Researcher: The target is the tRNA-binding domain of methionine--tRNA ligase from Halalkalibacterium halodurans. Its site combines charged loops with hydrophobic strand residues, and the binder is an antibody Fv.

Target sequence: DFSKVELRIAEVIDAEPVKKADRLLKIQLDLGYEKRQVVSGIAKYYSPSDLIGKKVICVTNLKPVKLRGELSQGMILAGSEGDQLRLATVDGALPNGSLVK

Starting design: VH: EVQLVESGGGLVQPGGSLRLSCAASGFSIRDLEMNWVRQAPGKGLEWVGEIGTKVFNYTTHYAESVKGRFTISRDDSKNSLYLQMNSLKTEDTAVYYCARLGNDYDFFGRIIDSENPWGQGTTVTVSS VL: DIVMTQTPLSLSVTPGQPASISCKSSQSLSEGPENNYLNWVLQKPGQSPQRLIYEASNRASGVPDRFSGSGSGTDFTLKISRVEAEDVGVYYCMQDLDDPTFGQGTKLEIK

Predicted structure:
């Protein structure tokens, strides 16, 4: 059920490759009320420098998991078509942590 | 079309040196961790070492049996991987493979199928 | 180093019959509930190794569905439901939690 998923605007404040997982990035997100790390397999589509400063939509109420020793406390959304992938965002300025519906 | 091809194997005396090359085609090694694996005659597979990418300052790790004697390097502009072998011993006699052993991941961070090419191998014989 | 122990080291199987290979690791290869850093690799006679199973239970592309992997923690199993002549070769388990290590290999032959 969609209503059980919590979505919030977050800002990417850092990104680095994950050791021993050359296709994973560990991404530091600023949610305003806290900062958290998510881990995503987007290295094929985005370099770390491409990500800094982007606003993304984060699923914030997922059970944390570890991926290659890195804690992931959420998921960022993207659209995809064929071999293309683009991060989902908002079309204007909203504070970090704003609820997405 | 994804391919790794090793070369440079041969016969060498104990204490000698040899340099192996591995050329990649059909894909780029630039953003991939790359590995050497060897197989002594009639024996199983033994990992030799790995080299990381530019973002990890090309750091290397080696099996204890070769540490201090073998050096892995790469030239991303030539899409190539190298193994410098010094102070060779008879127990280094093996077929040497280059390979990508890492996993691919989907957007959600789940492990997915990947192309994990191995080369055909190049034979190194260390003998008097 | 993580030690990988395979049993048996040799199998002789009548075509059409099942085969099972065990791999035990000296430490857990699981990370959380979802990840198992265990692979199965096949080396057919005269060929380079090729990956059969990744993440303990997922078949690599092109691998027939008669191959299945299972297990977690320190205990893993590769099964072939019906062995065919083309399945001959040496099967290795390999962990990639840390610097890779391989089991000793299991030679599968047709009797």

Modeller: One loop carries K20, D22 and R23, another presents R68, and I42, I76, A78 and L85 form a nonpolar patch. Target residues take no prefix, while H: and L: mark the binder's heavy and light chains, each numbered sequentially. All structures and outcomes here are computed, and none has been checked by experiment.

Researcher: H:E33 in CDR-H1 lies against K20 and has a backbone hydrogen bond with D22. What does H:E33Q do?

Modeller: Predicted binding is unchanged. Glutamine loses the K20 contact but retains the D22 bond, so the charge seems dispensable. The start remains the parent, meaning the best design so far, which only an improvement replaces.

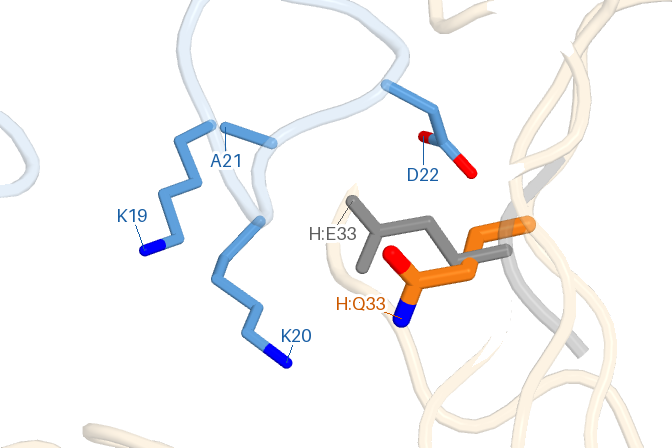
H:E33Q beside K20 and D22, with the old side chain gray, the new one orange and target residues blue. Each close-up shows one of several predicted models, with close polar atoms joined by dashes; the text counts only contacts that most of the models share.

Researcher: H:F108 in CDR-H3 rests on M75. How does H:F108Y fare?

Modeller: Predicted affinity stays level. Tyrosine meets the same methionine, and its hydroxyl apparently adds nothing useful.

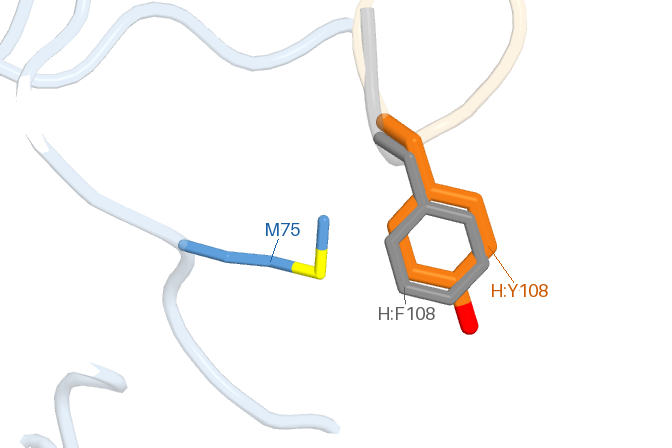
H:F108Y next to target M75.

Researcher: H:R100 in CDR-H3 forms a salt bridge with D22 but sits near the positive R23. What about H:R100H?

Modeller: The modelled interface holds steady. Histidine only grazes D22, and H:Y105 loses its R23 contact. Giving up an attraction and a repulsion together may roughly cancel out.

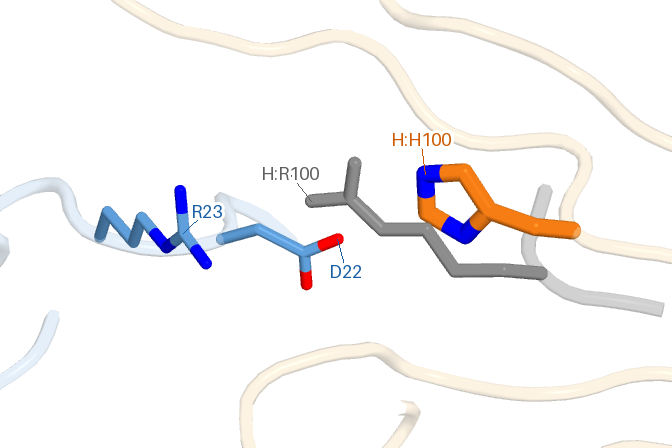
H:R100H with target D22 and R23.

Researcher: H:Y105 touches A21, R23 and L24 and hydrogen bonds to R68. What if H:Y105F removes its hydroxyl?

Modeller: Predicted binding is about the same. The R68 bond and R23 contact go, but the ring lies against A21, L24 and R68, suggesting that it does most of this residue's work.

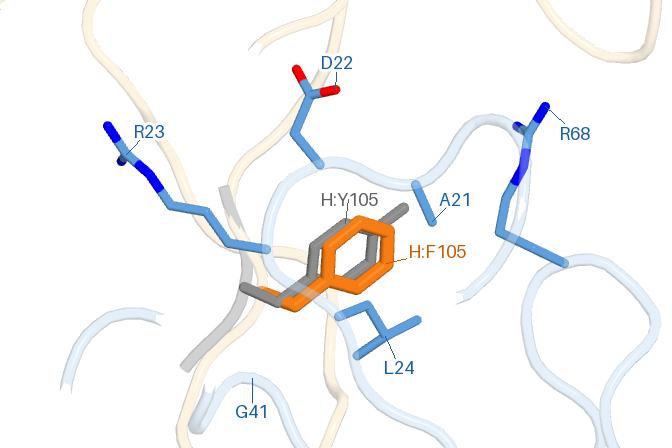
H:Y105F among target A21, R23, L24 and R68.

Researcher: One design pairs H:F56W with H:G109Y. H:F56 in CDR-H2 covers P17, V18 and K19, while H:G109 in CDR-H3 just brushes L24, G41 and L67. What happens?

Modeller: Predicted affinity decreases. Tryptophan keeps the same partners, and tyrosine contacts V39, S40, L67 and M75, with a hydrogen bond to the V39 backbone. These added contacts do not explain the decline. The extra bulk may strain the loops, but neither substitution can be blamed individually.

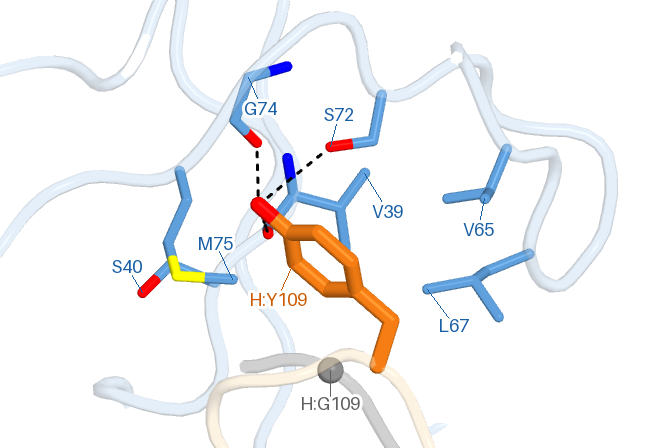
H:G109Y near target V39, S40, L67 and M75.

Researcher: H:I111 in CDR-H3 has no consistent contact with the target. What follows from H:I111P?

Modeller: Predicted binding is unchanged. Proline also stays clear of the target. Elsewhere, H:E33 gains a salt bridge with K20 and H:D106 loses its backbone bond to G41, shifts that may offset each other.

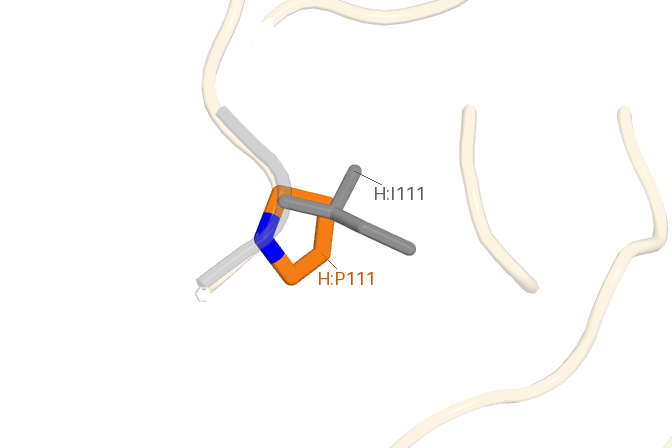
H:I111P, with no target residue close enough to show.

Researcher: L:Y37 in CDR-L1 leans on R68 and hydrogen bonds to its backbone. How does L:Y37F compare?

Modeller: There is no clear change in predicted affinity. That bond disappears, as does the one between H:D106 and G41, but the ring stays against R68. The hydroxyl looks optional.

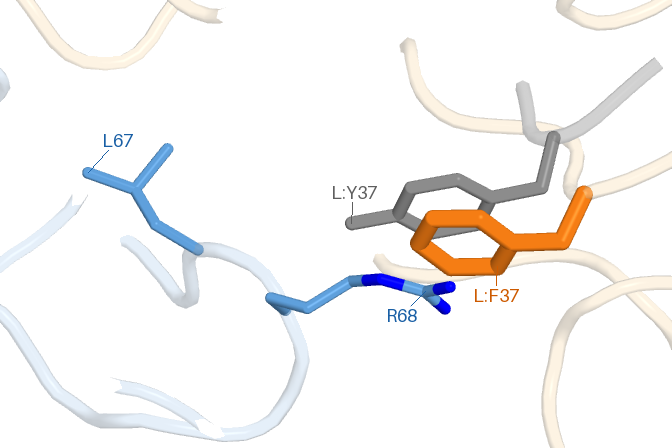
L:Y37F beside target L67 and R68.

Researcher: H:G102 in CDR-H3 makes no lasting target contact. What does H:G102L give?

Modeller: The modelled interface improves, and this design becomes the parent. Leucine reaches K20, probably filling space beside the hydrocarbon portion of the lysine. Among nearby shifts, H:L32 meets D22 and H:E33 forms a salt bridge with K20, while H:R100 loses its bridge to D22. Both gains also appear with H:I111P without benefit, so the leucine's own contact is the likelier cause.

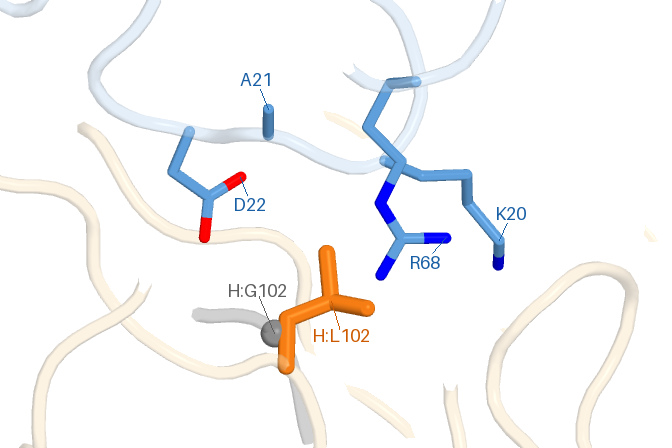
H:G102L with target K20, A21, D22 and R68.

Researcher: H:V55 in CDR-H2 touches P17. What about H:V55L?

Modeller: Predicted affinity increases, so the substitution is carried forward. Leucine keeps P17 and extends to P48 in a helix. Its longer side chain plausibly buries more nonpolar surface across the prolines.

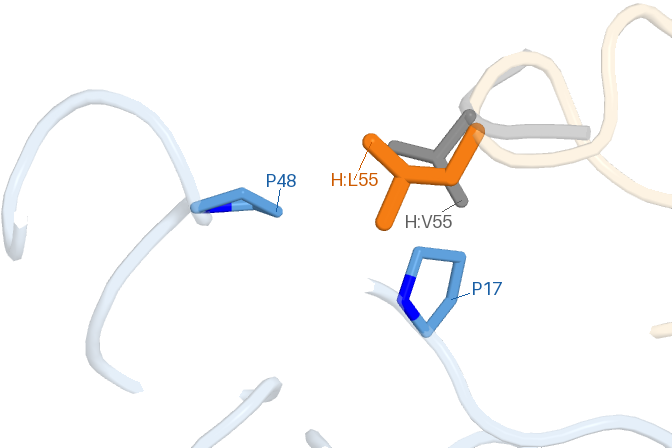
H:V55L beside target P17 and P48.

Researcher: In this parent, H:L32 in CDR-H1 contacts D22, and L:Y37 rests against R68. How do H:L32R and L:Y37G fare together?

Modeller: They leave predicted binding unchanged, and neither is kept. Arginine forms a salt bridge with D22 but approaches the like charge of R23, which now pairs with H:D31. Glycine gives up the R68 contact, and L:E31 loses its K66 contact and its bond to the R68 backbone. Gains on one loop may mask losses on the other.

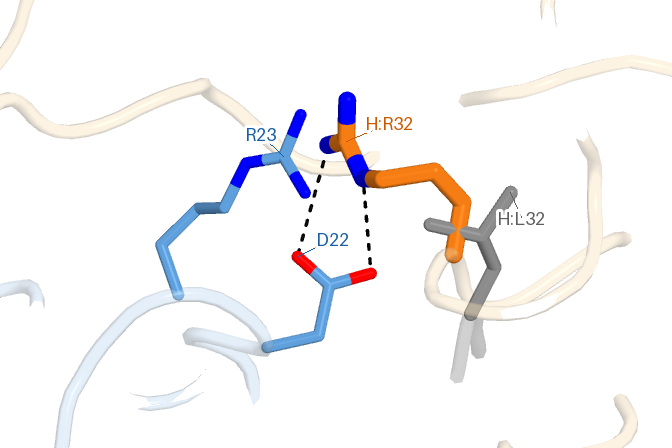
H:L32R near target D22 and R23.

Researcher: What about combining H:E33Q with H:F56H? H:E33 now has the K20 salt bridge and D22 backbone bond, and H:F56 lies along P17, V18 and K19.

Modeller: Predicted binding is improved, and both substitutions enter the parent. Glutamine keeps only the D22 bond, while histidine touches P17 and hydrogen bonds to the V18 backbone. H:L55 also reaches L25, and backbone hydrogen bonds link H:F107 with S40 and L:D98 with K20. A smaller, polar ring may suit the backbone around V18. Although H:E33Q alone is neutral in the starting design, histidine never appears without it, so the credit belongs to the pair.

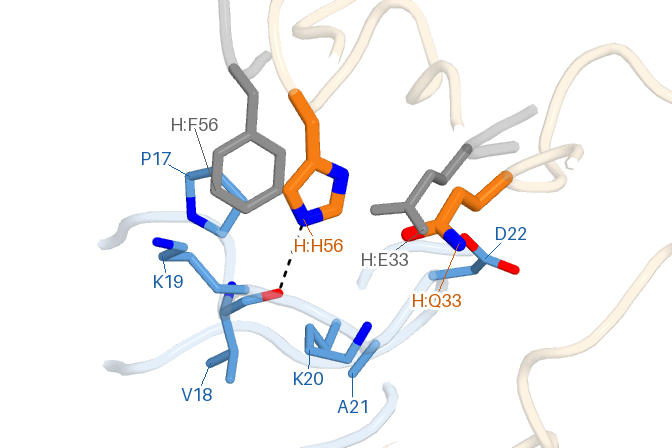
H:F56H and H:E33Q along the target stretch from P17 to D22.

Researcher: L:N58 in CDR-L2 has no regular partner on the target. What does L:N58Y do?

Modeller: The modelled interface is no better or worse. Tyrosine finds no partner either, presumably because the position is too distant.

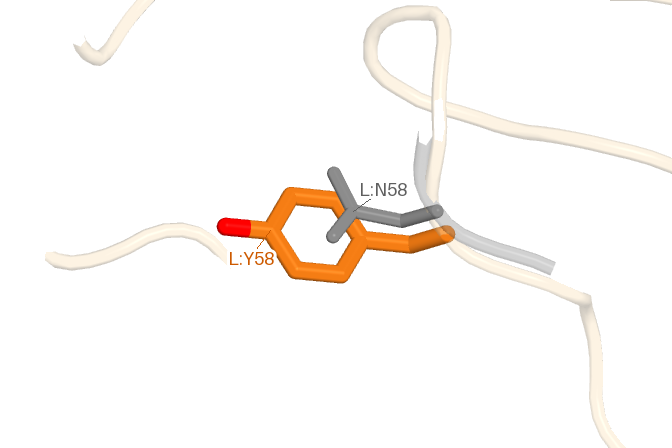
L:N58Y, with no target residue near enough to draw.

Researcher: Another design combines H:L102G with L:A60D. The leucine sits against K20, and L:A60 in CDR-L2 is outside the interface. What is the result?

Modeller: Predicted binding is reduced. Neither new residue holds a target contact, and L:D98 loses its K20 bond, although H:R100 regains its bridge to D22. Since H:G102L helps on its own, removing the leucine is the probable cause, though a cost from L:A60D cannot be excluded.

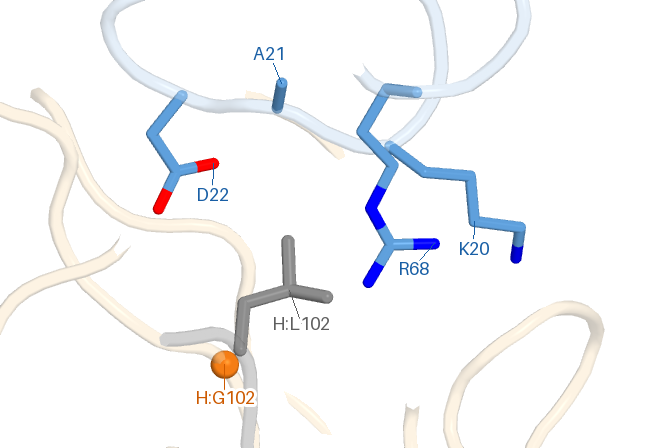
H:L102G with target K20, A21, D22 and R68.

Researcher: H:F107 in CDR-H3 nestles among I42, I76, A78 and L85, with backbone hydrogen bonds to S40 and G41. How does H:F107L compare?

Modeller: The modelled interface deteriorates. Leucine preserves the hydrogen bonds and touches A78 and L85, but loses I42 and I76. Being hydrophobic seems insufficient here, and the patch probably needs the reach and flat shape of the phenyl ring.

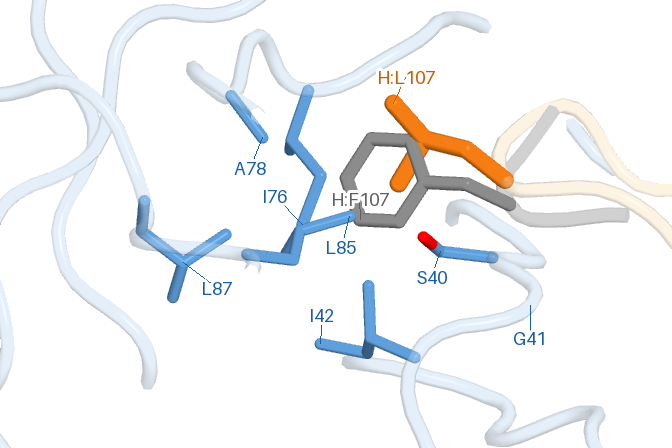
H:F107L among target I42, I76, A78 and L85.

Researcher: And H:F107T with L:P100Y? The phenylalanine occupies that same patch, while L:P100 in CDR-L3 only skims K20.

Modeller: Predicted affinity decreases with this pair. Threonine keeps the backbone bonds but meets only L85 in the patch. Tyrosine hydrogen bonds to K20, while H:E50 loses its salt bridge to that lysine. Poor filling of the patch would fit the leucine result, but the rearrangement around K20 may contribute too.

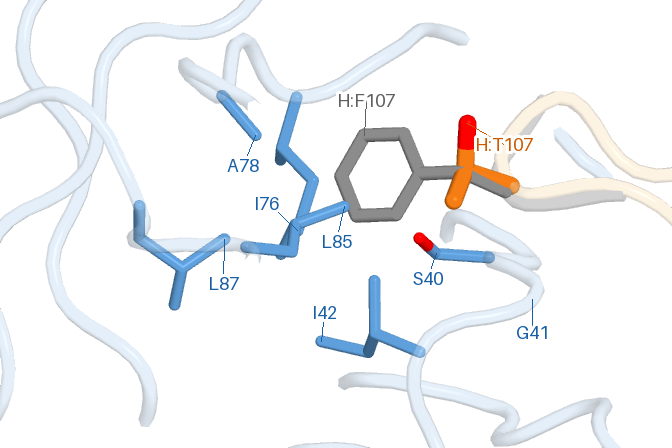
H:F107T with target S40, G41, I42 and L85.

Researcher: H:D106 bonds backbone to backbone with G41, and L:D98 in CDR-L3 has a backbone hydrogen bond with K20. What comes of H:D106M plus L:D98P?

Modeller: The combination reduces predicted binding. Proline retains the K20 bond, but methionine makes only glancing contact with G41. The lost bond may matter, yet it also vanishes without penalty in earlier designs. Altered loop shape or less negative charge near a basic site are other possibilities, and the two substitutions cannot be separated.

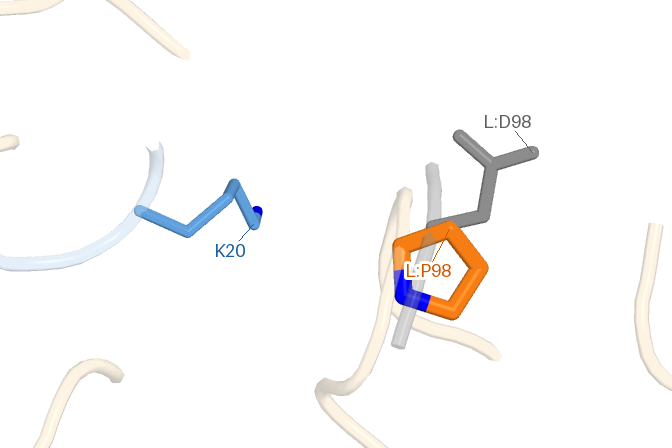
L:D98P beside target K20.

Researcher: L:P33 in CDR-L1 does not consistently touch the target. What about L:P33E?

Modeller: Predicted affinity is essentially unchanged. Glutamate forms no stable contact, so its charge apparently goes unused.

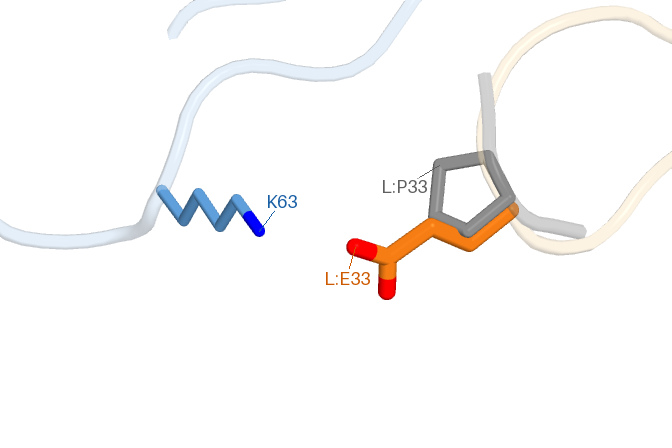
L:P33E with target K63.

Researcher: H:Q33 has its backbone bond with D22, and H:F107 contacts I42, I76, A78 and L85. How does H:Q33L with H:F107Y fare?

Modeller: The modelled interface deteriorates sharply. Leucine keeps the D22 bond and lies against K20, A21 and D22. Tyrosine retains the backbone bonds, I42 and L85, but loses I76 and A78, while H:D104 comes near the like charge of D22. A hydroxyl may be hard to accommodate in the nonpolar patch, and leucine may disturb the charged loop. Either or both could be responsible.

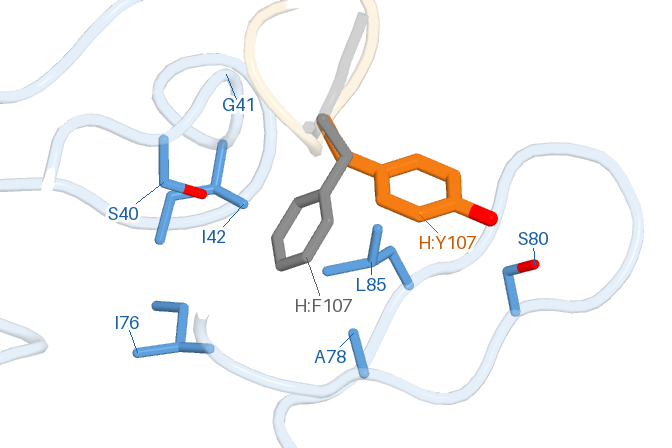
H:F107Y among target I42, I76, A78 and L85.

Researcher: Which design is best overall?

Modeller: It carries H:E33Q, H:V55L, H:F56H and H:G102L. Its predicted binding is greatly improved over the start, and its interface is modelled with confidence.

Final design: VH: EVQLVESGGGLVQPGGSLRLSCAASGFSIRDLQMNWVRQAPGKGLEWVGEIGTKLHNYTTHYAESVKGRFTISRDDSKNSLYLQMNSLKTEDTAVYYCARLLNDYDFFGRIIDSENPWGQGTTVTVSS VL: DIVMTQTPLSLSVTPGQPASISCKSSQSLSEGPENNYLNWVLQKPGQSPQRLIYEASNRASGVPDRFSGSGSGTDFTLKISRVEAEDVGVYYCMQDLDDPTFGQGTKLEIK

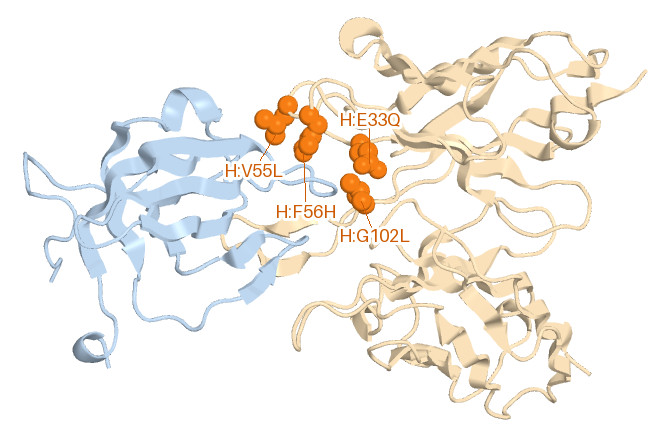
The whole final complex, with the target pale blue, the binder pale orange and side chains that differ from the start as orange spheres.

Researcher: What does this target want from a binder?

Modeller: The predictions favor phenylalanine at H:107 for the nonpolar patch, with the neighboring backbone bonded to G41. They favor leucine at H:102 against K20 and leucine at H:55 spanning P17 and P48. Histidine at H:56 and glutamine at H:33 are favored as a pair, hydrogen bonding with V18 and D22.

Around these, acidic residues meet the target's positive charges: H:E50 with K20, H:D104 with R23 and L:D96 with R68. No substitution probes those salt bridges, so their importance is inferred from the structure. Either phenylalanine or tyrosine serves at H:105, H:108 and L:37.

The predictions argue against shrinking H:F107 or returning H:102 to glycine. On the less certain evidence of paired substitutions, they also discourage tyrosine at H:107 with leucine at H:33, extra bulk at H:56 and H:109, and replacing H:D106 and L:D98 together. Substitutions that stay out of reach of the target bring no predicted gain.